# Side-Chain Changes in a Minibinder for a DUF6265 Domain-Containing Protein

The target is a DUF6265 domain-containing protein, and the binder is a 90-residue helical minibinder. The two sequences are as follows.

Target sequence: MKSIALIFLFSTGLVSAQHTMQLSEGESSPKANLEDVSWIEGHWKGEAFGGIAEEIWSAPMGNSMMFVFRMVNDDKVSFYESGHIQQLDDSIILQLKHFDGNLMGWEEKDETIDFKLVKLEPNKVYFEGLTMEKLSSDQMNVWVLIEENGNQEEVLFAYKRVK

Starting binder sequence: MSEEERRDRQILIELLEMFIREDPENAERYRRLLRRLREEGIDAMEEIAEELMDIAYDLRRRMPSLFIFALVFYHRVFGGDFFARRRRRR

This is the structural model for those sequences.
Amino acid sequence: MKSIALIFLFSTGLVSAQHTMQLSEGESSPKANLEDVSWIEGHWKGEAFGGIAEEIWSAPMGNSMMFVFRMVNDDKVSFYESGHIQQLDDSIILQLKHFDGNLMGWEEKDETIDFKLVKLEPNKVYFEGLTMEKLSSDQMNVWVLIEENGNQEEVLFAYKRVK
Amino acid sequence: MSEEERRDRQILIELLEMFIREDPENAERYRRLLRRLREEGIDAMEEIAEELMDIAYDLRRRMPSLFIFALVFYHRVFGGDFFARRRRRR
Repeated sequence: MKSIALIFLFSTGLVSAQHTMQLSEGESSPKANLEDVSWIEGHWKGEAFGGIAEEIWSAPMGNSMMFVFRMVNDDKVSFYESGHIQQLDDSIILQLKHFDGNLMGWEEKDETIDFKLVKLEPNKVYFEGLTMEKLSSDQMNVWVLIEENGNQEEVLFAYKRVK
Repeated sequence: MSEEERRDRQILIELLEMFIREDPENAERYRRLLRRLREEGIDAMEEIAEELMDIAYDLRRRMPSLFIFALVFYHRVFGGDFFARRRRRR
């Protein structure tokens, strides 16, 4: 069990509950279309890591839903993400890159961080290590797996739609 | 020591323990920082966090979660801008 002090700092972040999934060895992503996850579109903000997390997602167009993300702590951007959910063959995949607060990239120019689709439900999409769940038209949860030797922890982003 | 400073010190202890578990190749570096933090308390905390940030920056591609945890802690607790400091080092 994590220390109570770390839990308080990241009060919405680190939980032991299993909300993320992985594909089994040899398993392929199930069939899916971008319209199955079009509910993700919008402008979302929530508290995370003792600061404010924010994402903005486009509607499907060009076989893509593009997004940007920022983590803001003490009025400074800690990091950005940019990426998309893309139609790939008969399924969908979430891909992103990370950037410093000065927009310098972490990944190489031809490298992405990929989250293959594991499972799709009417209000819930499971990408590998990243789960998005529609709670209502204005509320969405995103769980992200933090891989640790010996332990797996999940970070929760409890978003509300910005109107 | 204020309650806030006590909490921040405890969080840095937990961060260092996480780094020891997740990045064993650098475990002795993290253990040295952890020992110093436990012995010197808040007087050493900024120097320790800065060294942790330097190690964590080099991990950002391979272990982005570790870097993110160190980064958000650093920005929250200390008033400096880590990226501004790195930009000045060119």

The target site combines strands and loops. Its strands contribute Met71, Asn73, Lys76 to Phe79, His98, Ile146, Glu148, Asn151 and Glu153; its loops contribute Phe49, Gly50, Asp74, Asp100 to Asn102, Gly105, Trp106, Glu108, Glu111 and Asn149. Greasy surface (Phe49, Phe79, Trp106, Ile146) therefore lies among many acidic groups. In the starting model, binder helix 4 supplies most of the nonpolar contacts, including Phe69 against target Phe49 and Ile146. Helix 3 brings Tyr57, Arg60 and Arg61 to the acidic loops, while helices 1 and 5 cover the edges.

All structures and outcomes here are computed, not measured: each effect comes from comparing the interface scores that a structure prediction model gives to two designs. The current lead is the best-ranked design so far, and a variant replaces it only when its predicted binding is better.

1. The first variant carries two changes in helix 1, Ile11Glu/Glu22Phe. In the starting design, Ile11 touches target Leu9, and Glu22 lies against target Glu148, another acid. Ile11Glu/Glu22Phe on this binder is predicted to bind the target more tightly, and the variant becomes the current lead. Glu11 makes no lasting contact. Phe22 lies against target Ile146, Glu148, Asn151, Gln152 and Glu153, and its backbone hydrogen-bonds to Asn149. Nearby, Arg21 gains a salt bridge with target Glu153. The whole pose shifts, so the two changes cannot be credited separately, but replacing an acid beside Glu148 with a neutral aromatic ring probably removes a repulsion.

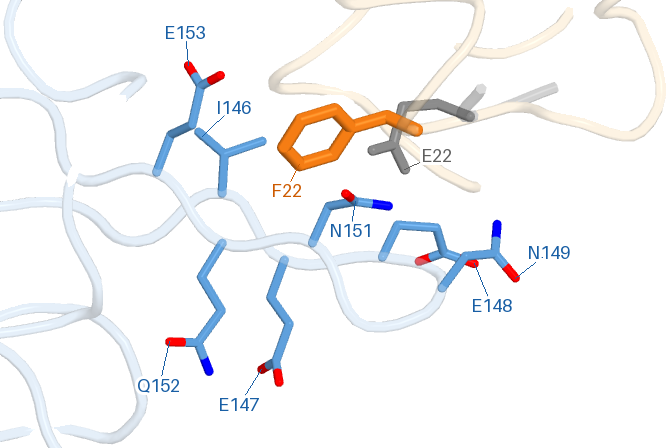
Close-up of Glu22Phe, with the old side chain in gray, the new one in orange and target residues, among them Ile146, Glu148 and Asn151, in blue. Here and below, any dashes link polar atoms that lie close in one sampled model; some don't hold up in repeat predictions, and the text doesn't count them.

2. The next variant has one change, Gly80Lys, in the loop before helix 5. Gly80 has no side chain and only grazes target Lys76. Gly80Lys / the target: unfavorable, by prediction, and the current lead stays in place. The new lysine finds no stable partner on the target. A likely reason is charge: the closest target residue at this point is itself a lysine, which offers a second positive group nothing to pair with.

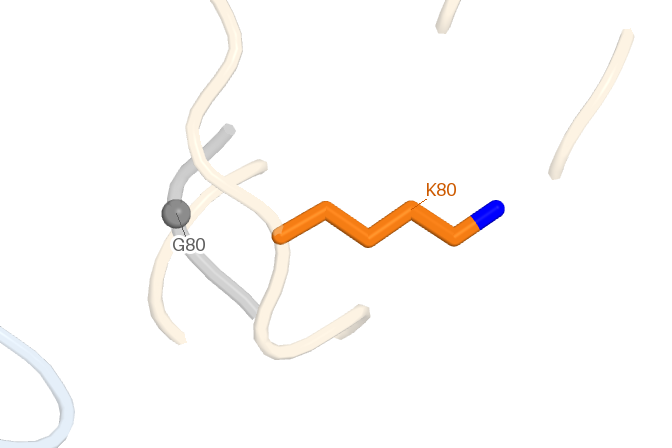
Close-up of Gly80Lys, where no target residue is close enough to be drawn.

3. This variant makes the change Leu71Ile in helix 4. Leu71 rests against target Ser78 and Phe79. Entry for Leu71Ile: relative to the current lead, predicted binding improves, and the change is carried forward. Ile71 keeps the contact with Ser78 but loses the one with Phe79. Elsewhere, binder Tyr57 gains a hydrogen bond to target Asp100, and Ile68 reaches target Phe49. Leucine and isoleucine are equally greasy and differ only in shape, so the benefit may come from how the neighbors settle rather than from residue 71 itself.

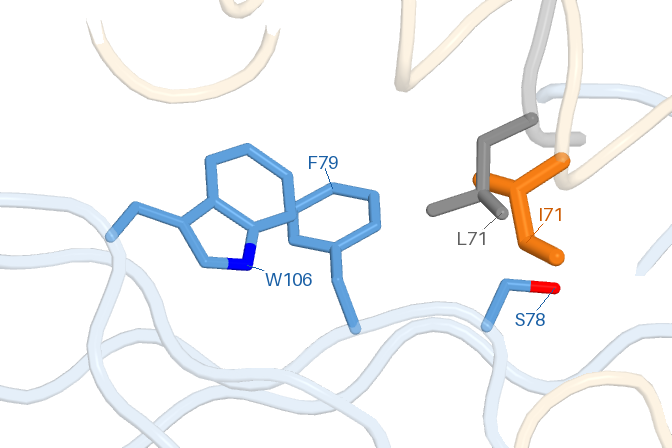
Close-up of Leu71Ile, with target Ser78, Phe79 and Trp106 drawn.

4. Two changes come together here, Arg61Gln/Phe83Ser. Arg61, in helix 3, packs against target Trp106 and Glu108 and forms salt bridges with Glu108 and Glu111. Phe83, in helix 5, covers target Ser78, Asp100 and Gly101. Once Arg61Gln/Phe83Ser is introduced, the modelled interaction between this binder and the target weakens greatly, and the current lead is kept. Gln61 still hydrogen-bonds to Glu108 and to the backbone of Trp106, but it has no charge with which to form salt bridges. Ser83 makes only slight contact with Asp100, Gly101 and Asn102, and Tyr57 loses its hydrogen bond to Asp100. Lost charge pairing and lost ring surface are both plausible causes, and this variant cannot separate them.

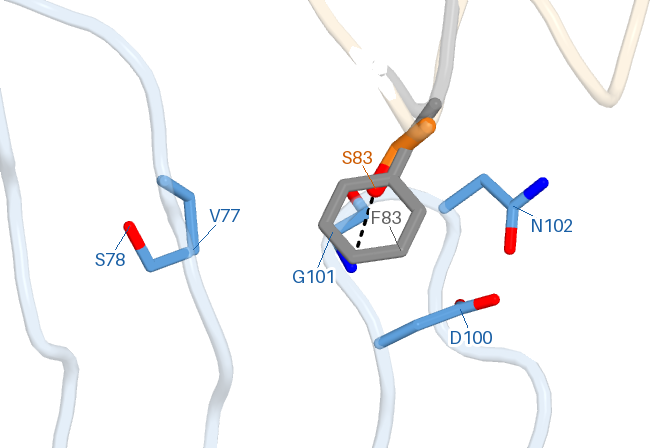
Close-up of Phe83Ser, with target Val77, Ser78, Asp100, Gly101 and Asn102 drawn.

5. The same helix 5 position changes again, this time alone, as Phe83Tyr. In the current lead, Phe83 covers target Ser78, Asp100 and Gly101. With Phe83Tyr, this binder is predicted to bind the target more tightly, and the variant becomes the current lead. Tyr83 keeps all three contacts, and its side chain adds a hydrogen bond to the backbone of Ser78. Some contacts from helix 1 and Phe69 to the target's Leu9 and Phe10 disappear. The simplest inference is that tyrosine keeps the aromatic ring and adds a polar group that the site can use.

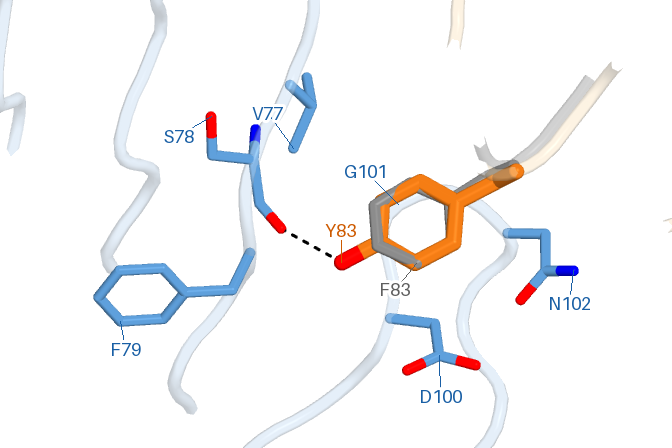
Close-up of Phe83Tyr, with target residues including Ser78, Asp100 and Gly101 drawn.

6. His75Asn falls near the end of helix 4. His75 packs against target Lys76, hydrogen-bonds to it through its backbone, and hydrogen-bonds to Ser78. His75Asn / the target: unfavorable, according to the model, so histidine stays. Asn75 retains all of these contacts, yet two neighbors lose theirs: Arg76 no longer rests on target Gly50, nor Asp81 on Lys76. Asparagine is smaller than histidine and has no ring, which may leave this edge less well filled, though the contacts at position 75 do not themselves explain the loss.

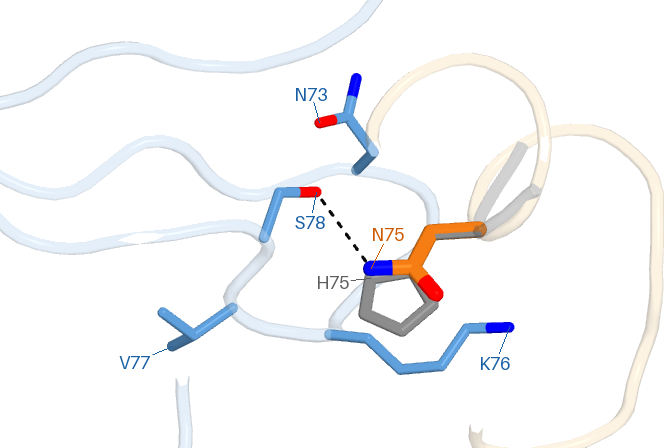
Close-up of His75Asn, with target Asn73, Lys76, Val77 and Ser78 drawn.

7. Glu4Phe lies near the start of helix 1, where Glu4 has no lasting contact with the target. Entry for Glu4Phe: relative to the current lead, predicted binding persists essentially unchanged, and the lead is retained. Phe4 makes no lasting contact either. Swapping an acid for a large aromatic ring is a drastic change in chemistry, so the flat result suggests that this position lies outside the working interface.

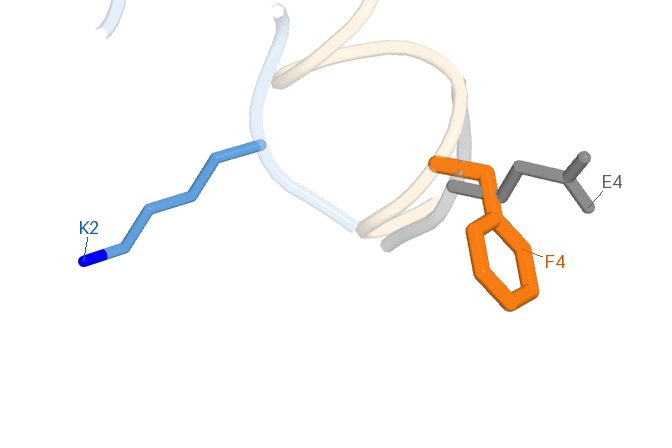
Close-up of Glu4Phe, with target Lys2 drawn.

8. Arg76Ser alters the end of helix 4, where Arg76 lies over target Gly50. Once Arg76Ser is introduced, the predicted interaction between this binder and the target weakens greatly, and arginine is kept. Ser76 comes only marginally near target Met1, Lys2, Ile4 and Asp74. The backbone hydrogen bonds from binder His75 and Phe78 to target Lys76 also vanish. Serine is far shorter than arginine and carries no charge, so it probably cannot cover the same surface.

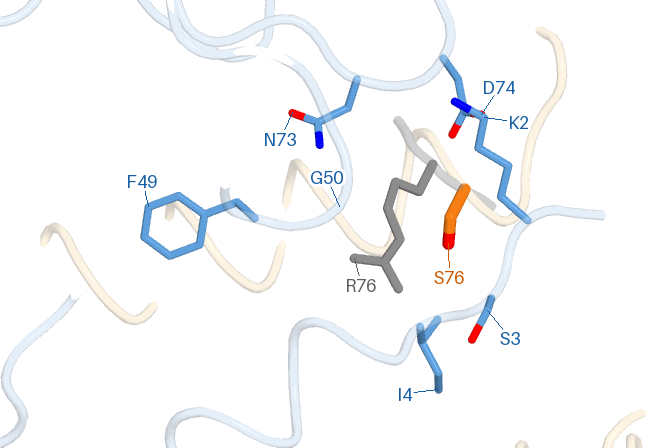
Close-up of Arg76Ser, with target residues including Phe49, Gly50 and Asp74 drawn.

9. Phe22Asp returns to helix 1. In the current lead, Phe22 packs against target Glu148 and Asn151. Phe22Asp on this binder is predicted to bind the target much more loosely, and phenylalanine remains. Asp22 sits close to Glu148, and the pose shifts. Arg60 loses its salt bridge with Asp100; Arg61 exchanges its salt bridge with Glu108 for one with Glu107. The likely cause is repulsion between two negative charges, along with the loss of the ring's nonpolar surface.

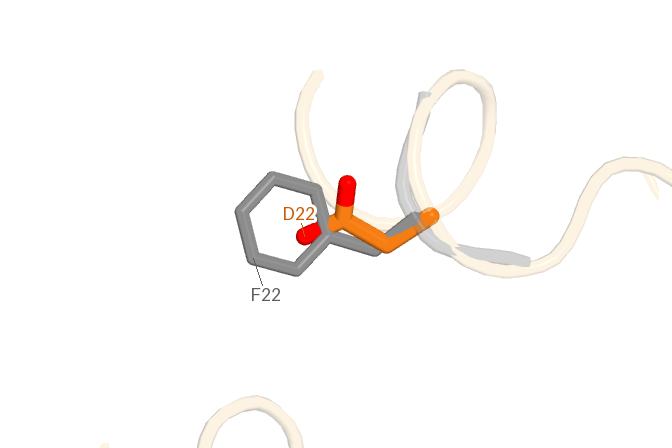
Close-up of Phe22Asp, with the old binder laid onto the new pose and no target residue close enough to be drawn.

10. Two helix 4 changes are combined, Val72Ser/His75Asn. Val72 packs against target Phe49 and Asn73; His75 makes the contacts with Lys76 and Ser78 described above. Val72Ser/His75Asn / the target: strongly unfavorable, in the prediction, and the current lead stands. Ser72 keeps Phe49 but loses Asn73. Asn75 still packs against Lys76 and hydrogen-bonds to Ser78, but its backbone hydrogen bond to Lys76 is gone, as is that of Phe78. His75Asn alone was already predicted to be worse; here a smaller, more polar residue at position 72 accompanies a larger loss.

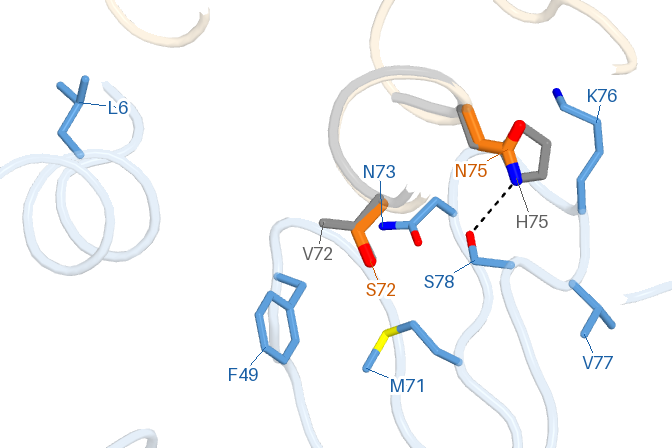
Close-up of Val72Ser and His75Asn, with target residues including Phe49, Asn73, Lys76 and Ser78 drawn.

11. Phe69Ile/Val72Ser changes two neighboring contact residues in helix 4. Phe69 packs against target Phe49 and Ile146, and Val72 against Phe49 and Asn73. Entry for Phe69Ile/Val72Ser: relative to the current lead, predicted binding holds about level, so the lead is unchanged. Ile69 and Ser72 both still touch Phe49, while the contacts with Ile146 and Asn73 are lost. Arg21 regains a salt bridge with Glu153. Isoleucine remains nonpolar, which may be enough to preserve the packing on Phe49.

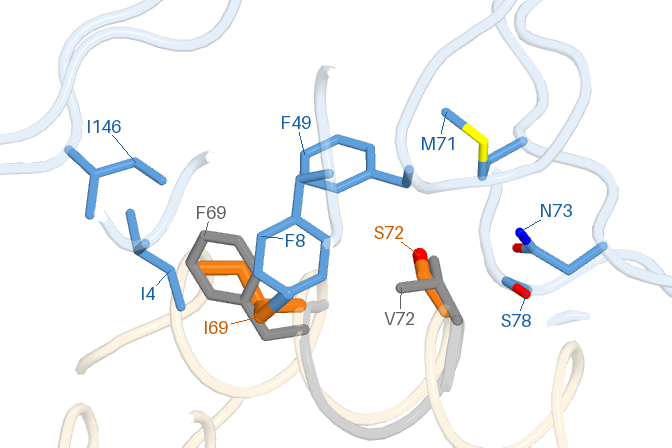
Close-up of Phe69Ile and Val72Ser, with target residues including Phe49, Asn73 and Ile146 drawn.

12. Arg62Gly/Tyr83Ile pairs a change in helix 3 with one in helix 5. Arg62 has no lasting contact with the target, whereas Tyr83 covers Ser78, Asp100 and Gly101 and hydrogen-bonds to the backbone of Ser78. Once Arg62Gly/Tyr83Ile is introduced, the modelled interaction between this binder and the target weakens greatly, and the lead is kept. The model does not settle on a trustworthy placement, so the new contacts cannot be read. Isoleucine has neither the ring nor the hydroxyl of tyrosine, a plausible contributor, but glycine in a helix may also be harmful.

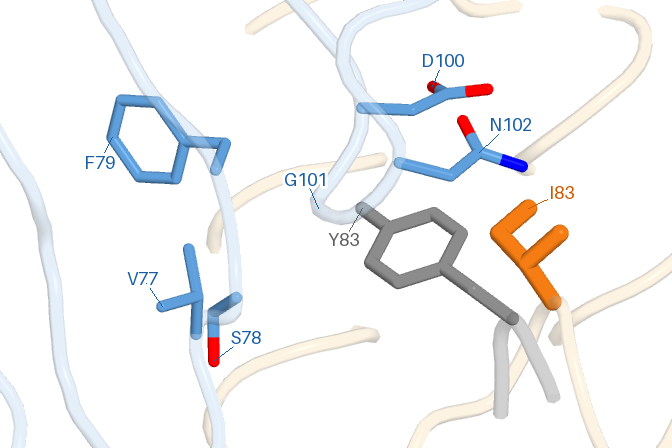
Close-up of Tyr83Ile, laid onto the earlier design's pose, with target residues including Ser78, Asp100 and Gly101 drawn.

13. Val72Ser is now tried alone. Val72 packs against target Phe49 and Asn73. With Val72Ser, this binder is predicted to bind the target about as well as the current lead does, and the lead is not replaced. Ser72 keeps Phe49 and loses Asn73, while small contacts shift elsewhere: Glu14 gains target Phe10, and Arg61 no longer packs against Glu108. The site seems to tolerate a small polar residue here when the rest of helix 4 is intact.

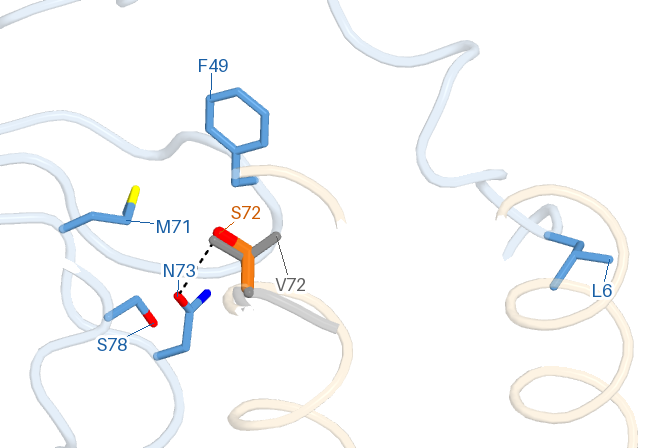
Close-up of Val72Ser, with target residues including Phe49, Asn73 and Ser78 drawn.

14. Met63His lies in the loop between helices 3 and 4, where Met63 packs against target Glu148. Met63His / the target: no clear effect is predicted, and methionine stays. His63 keeps the packing and adds a hydrogen bond to Glu148. Why the added bond brings no predicted gain is not evident from the contacts.

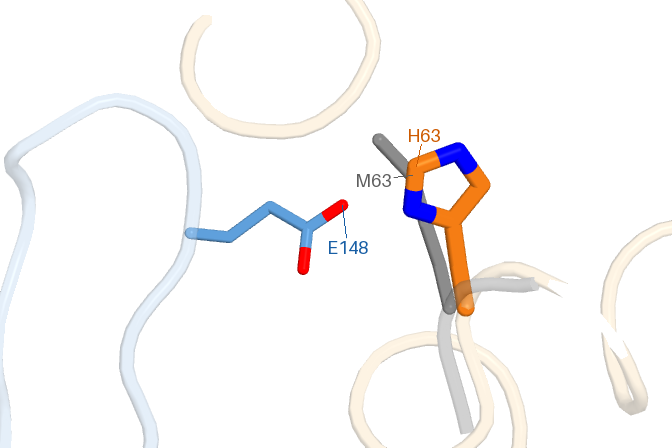
Close-up of Met63His, with target Glu148 drawn.

15. Phe69His/Asp81Ala joins a helix 4 change to one in the following loop. Phe69 packs against target Phe49 and Ile146; Asp81 lies against Lys76. Entry for Phe69His/Asp81Ala: relative to the current lead, predicted binding deteriorates greatly, and neither change is kept. No reliable placement emerges, so there are no new contacts to interpret. Histidine is more polar than phenylalanine and may suit a greasy patch poorly, while alanine gives up a negative charge near a lysine; the two effects remain entangled.

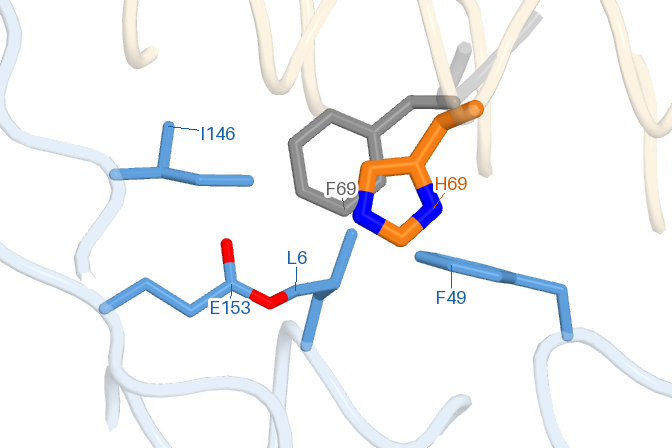
Close-up of Phe69His, with target residues including Phe49 and Ile146 drawn.

16. Glu4Arg revisits the start of helix 1, where Glu4 has no lasting contact. Once Glu4Arg is introduced, the predicted interaction between this binder and the target persists essentially unaltered, and the lead stands. Arg4 also makes no lasting contact. Reversing the charge matters as little as adding a ring did, consistent with a position outside the interface.

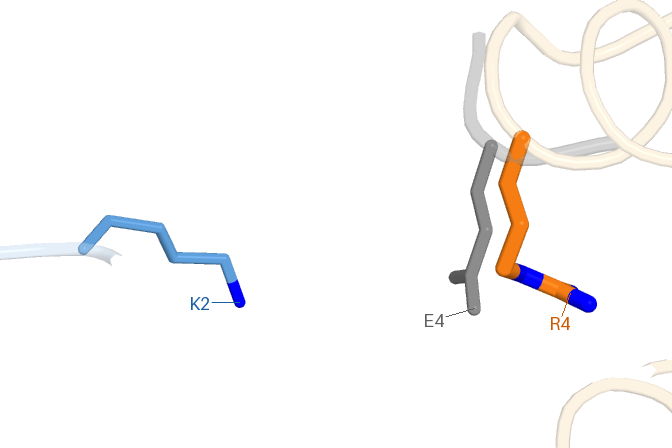
Close-up of Glu4Arg, with target Lys2 drawn.

The best design overall is therefore the one reached with Phe83Tyr. It carries Ile11Glu, Glu22Phe, Leu71Ile and Phe83Tyr, and its predicted binding is far better than that of the starting design.

Final binder sequence: MSEEERRDRQELIELLEMFIRFDPENAERYRRLLRRLREEGIDAMEEIAEELMDIAYDLRRRMPSLFIFAIVFYHRVFGGDFYARRRRRR

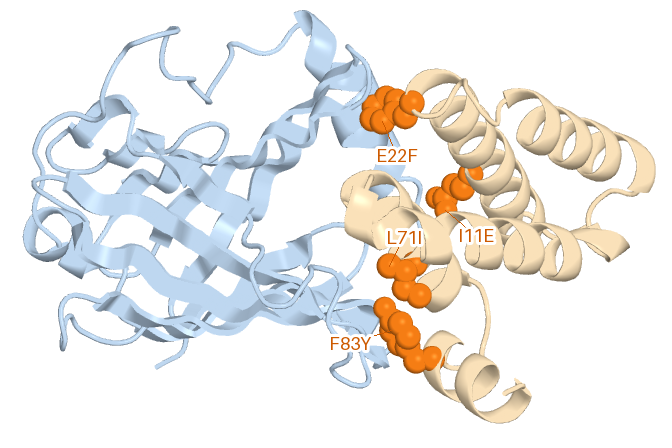
The whole final complex, with the target in pale blue, the binder in pale orange and the side chains that differ from the start shown as orange spheres.

**What this target wants from a binder**

The predictions favor a neutral aromatic residue at position 22, beside target Glu148. Aspartate there is predicted to be much worse, and the original glutamate also ranked lower, although its replacement came with Ile11Glu. At position 83 they favor tyrosine, whose ring covers Ser78, Asp100 and Gly101 while its side chain hydrogen-bonds to the Ser78 backbone. Serine and isoleucine both fared far worse there, each alongside a second change.

Along helix 4, the predictions favor isoleucine over leucine at position 71, histidine over asparagine at 75, and arginine over serine at 76. Position 69 faces Phe49 and Ile146 and appears to want a nonpolar side chain: isoleucine was tolerated together with Val72Ser, while histidine failed together with Asp81Ala. Position 72 accepts valine or serine, but serine is best not combined with His75Asn.

In helix 3, Arg60 and Arg61 match the acidic Asp100, Glu108 and Glu111, and keeping those positive charges is sensible, though the loss of Arg61 was tested only together with Phe83Ser. Glycine is preferred to lysine at position 80, near target Lys76. Position 63 accepts methionine or histidine, and position 4 appears free to vary. Above all, the predictions advise against placing acids beside Glu148, shortening Arg76, or giving up the aromatic ring at position 83.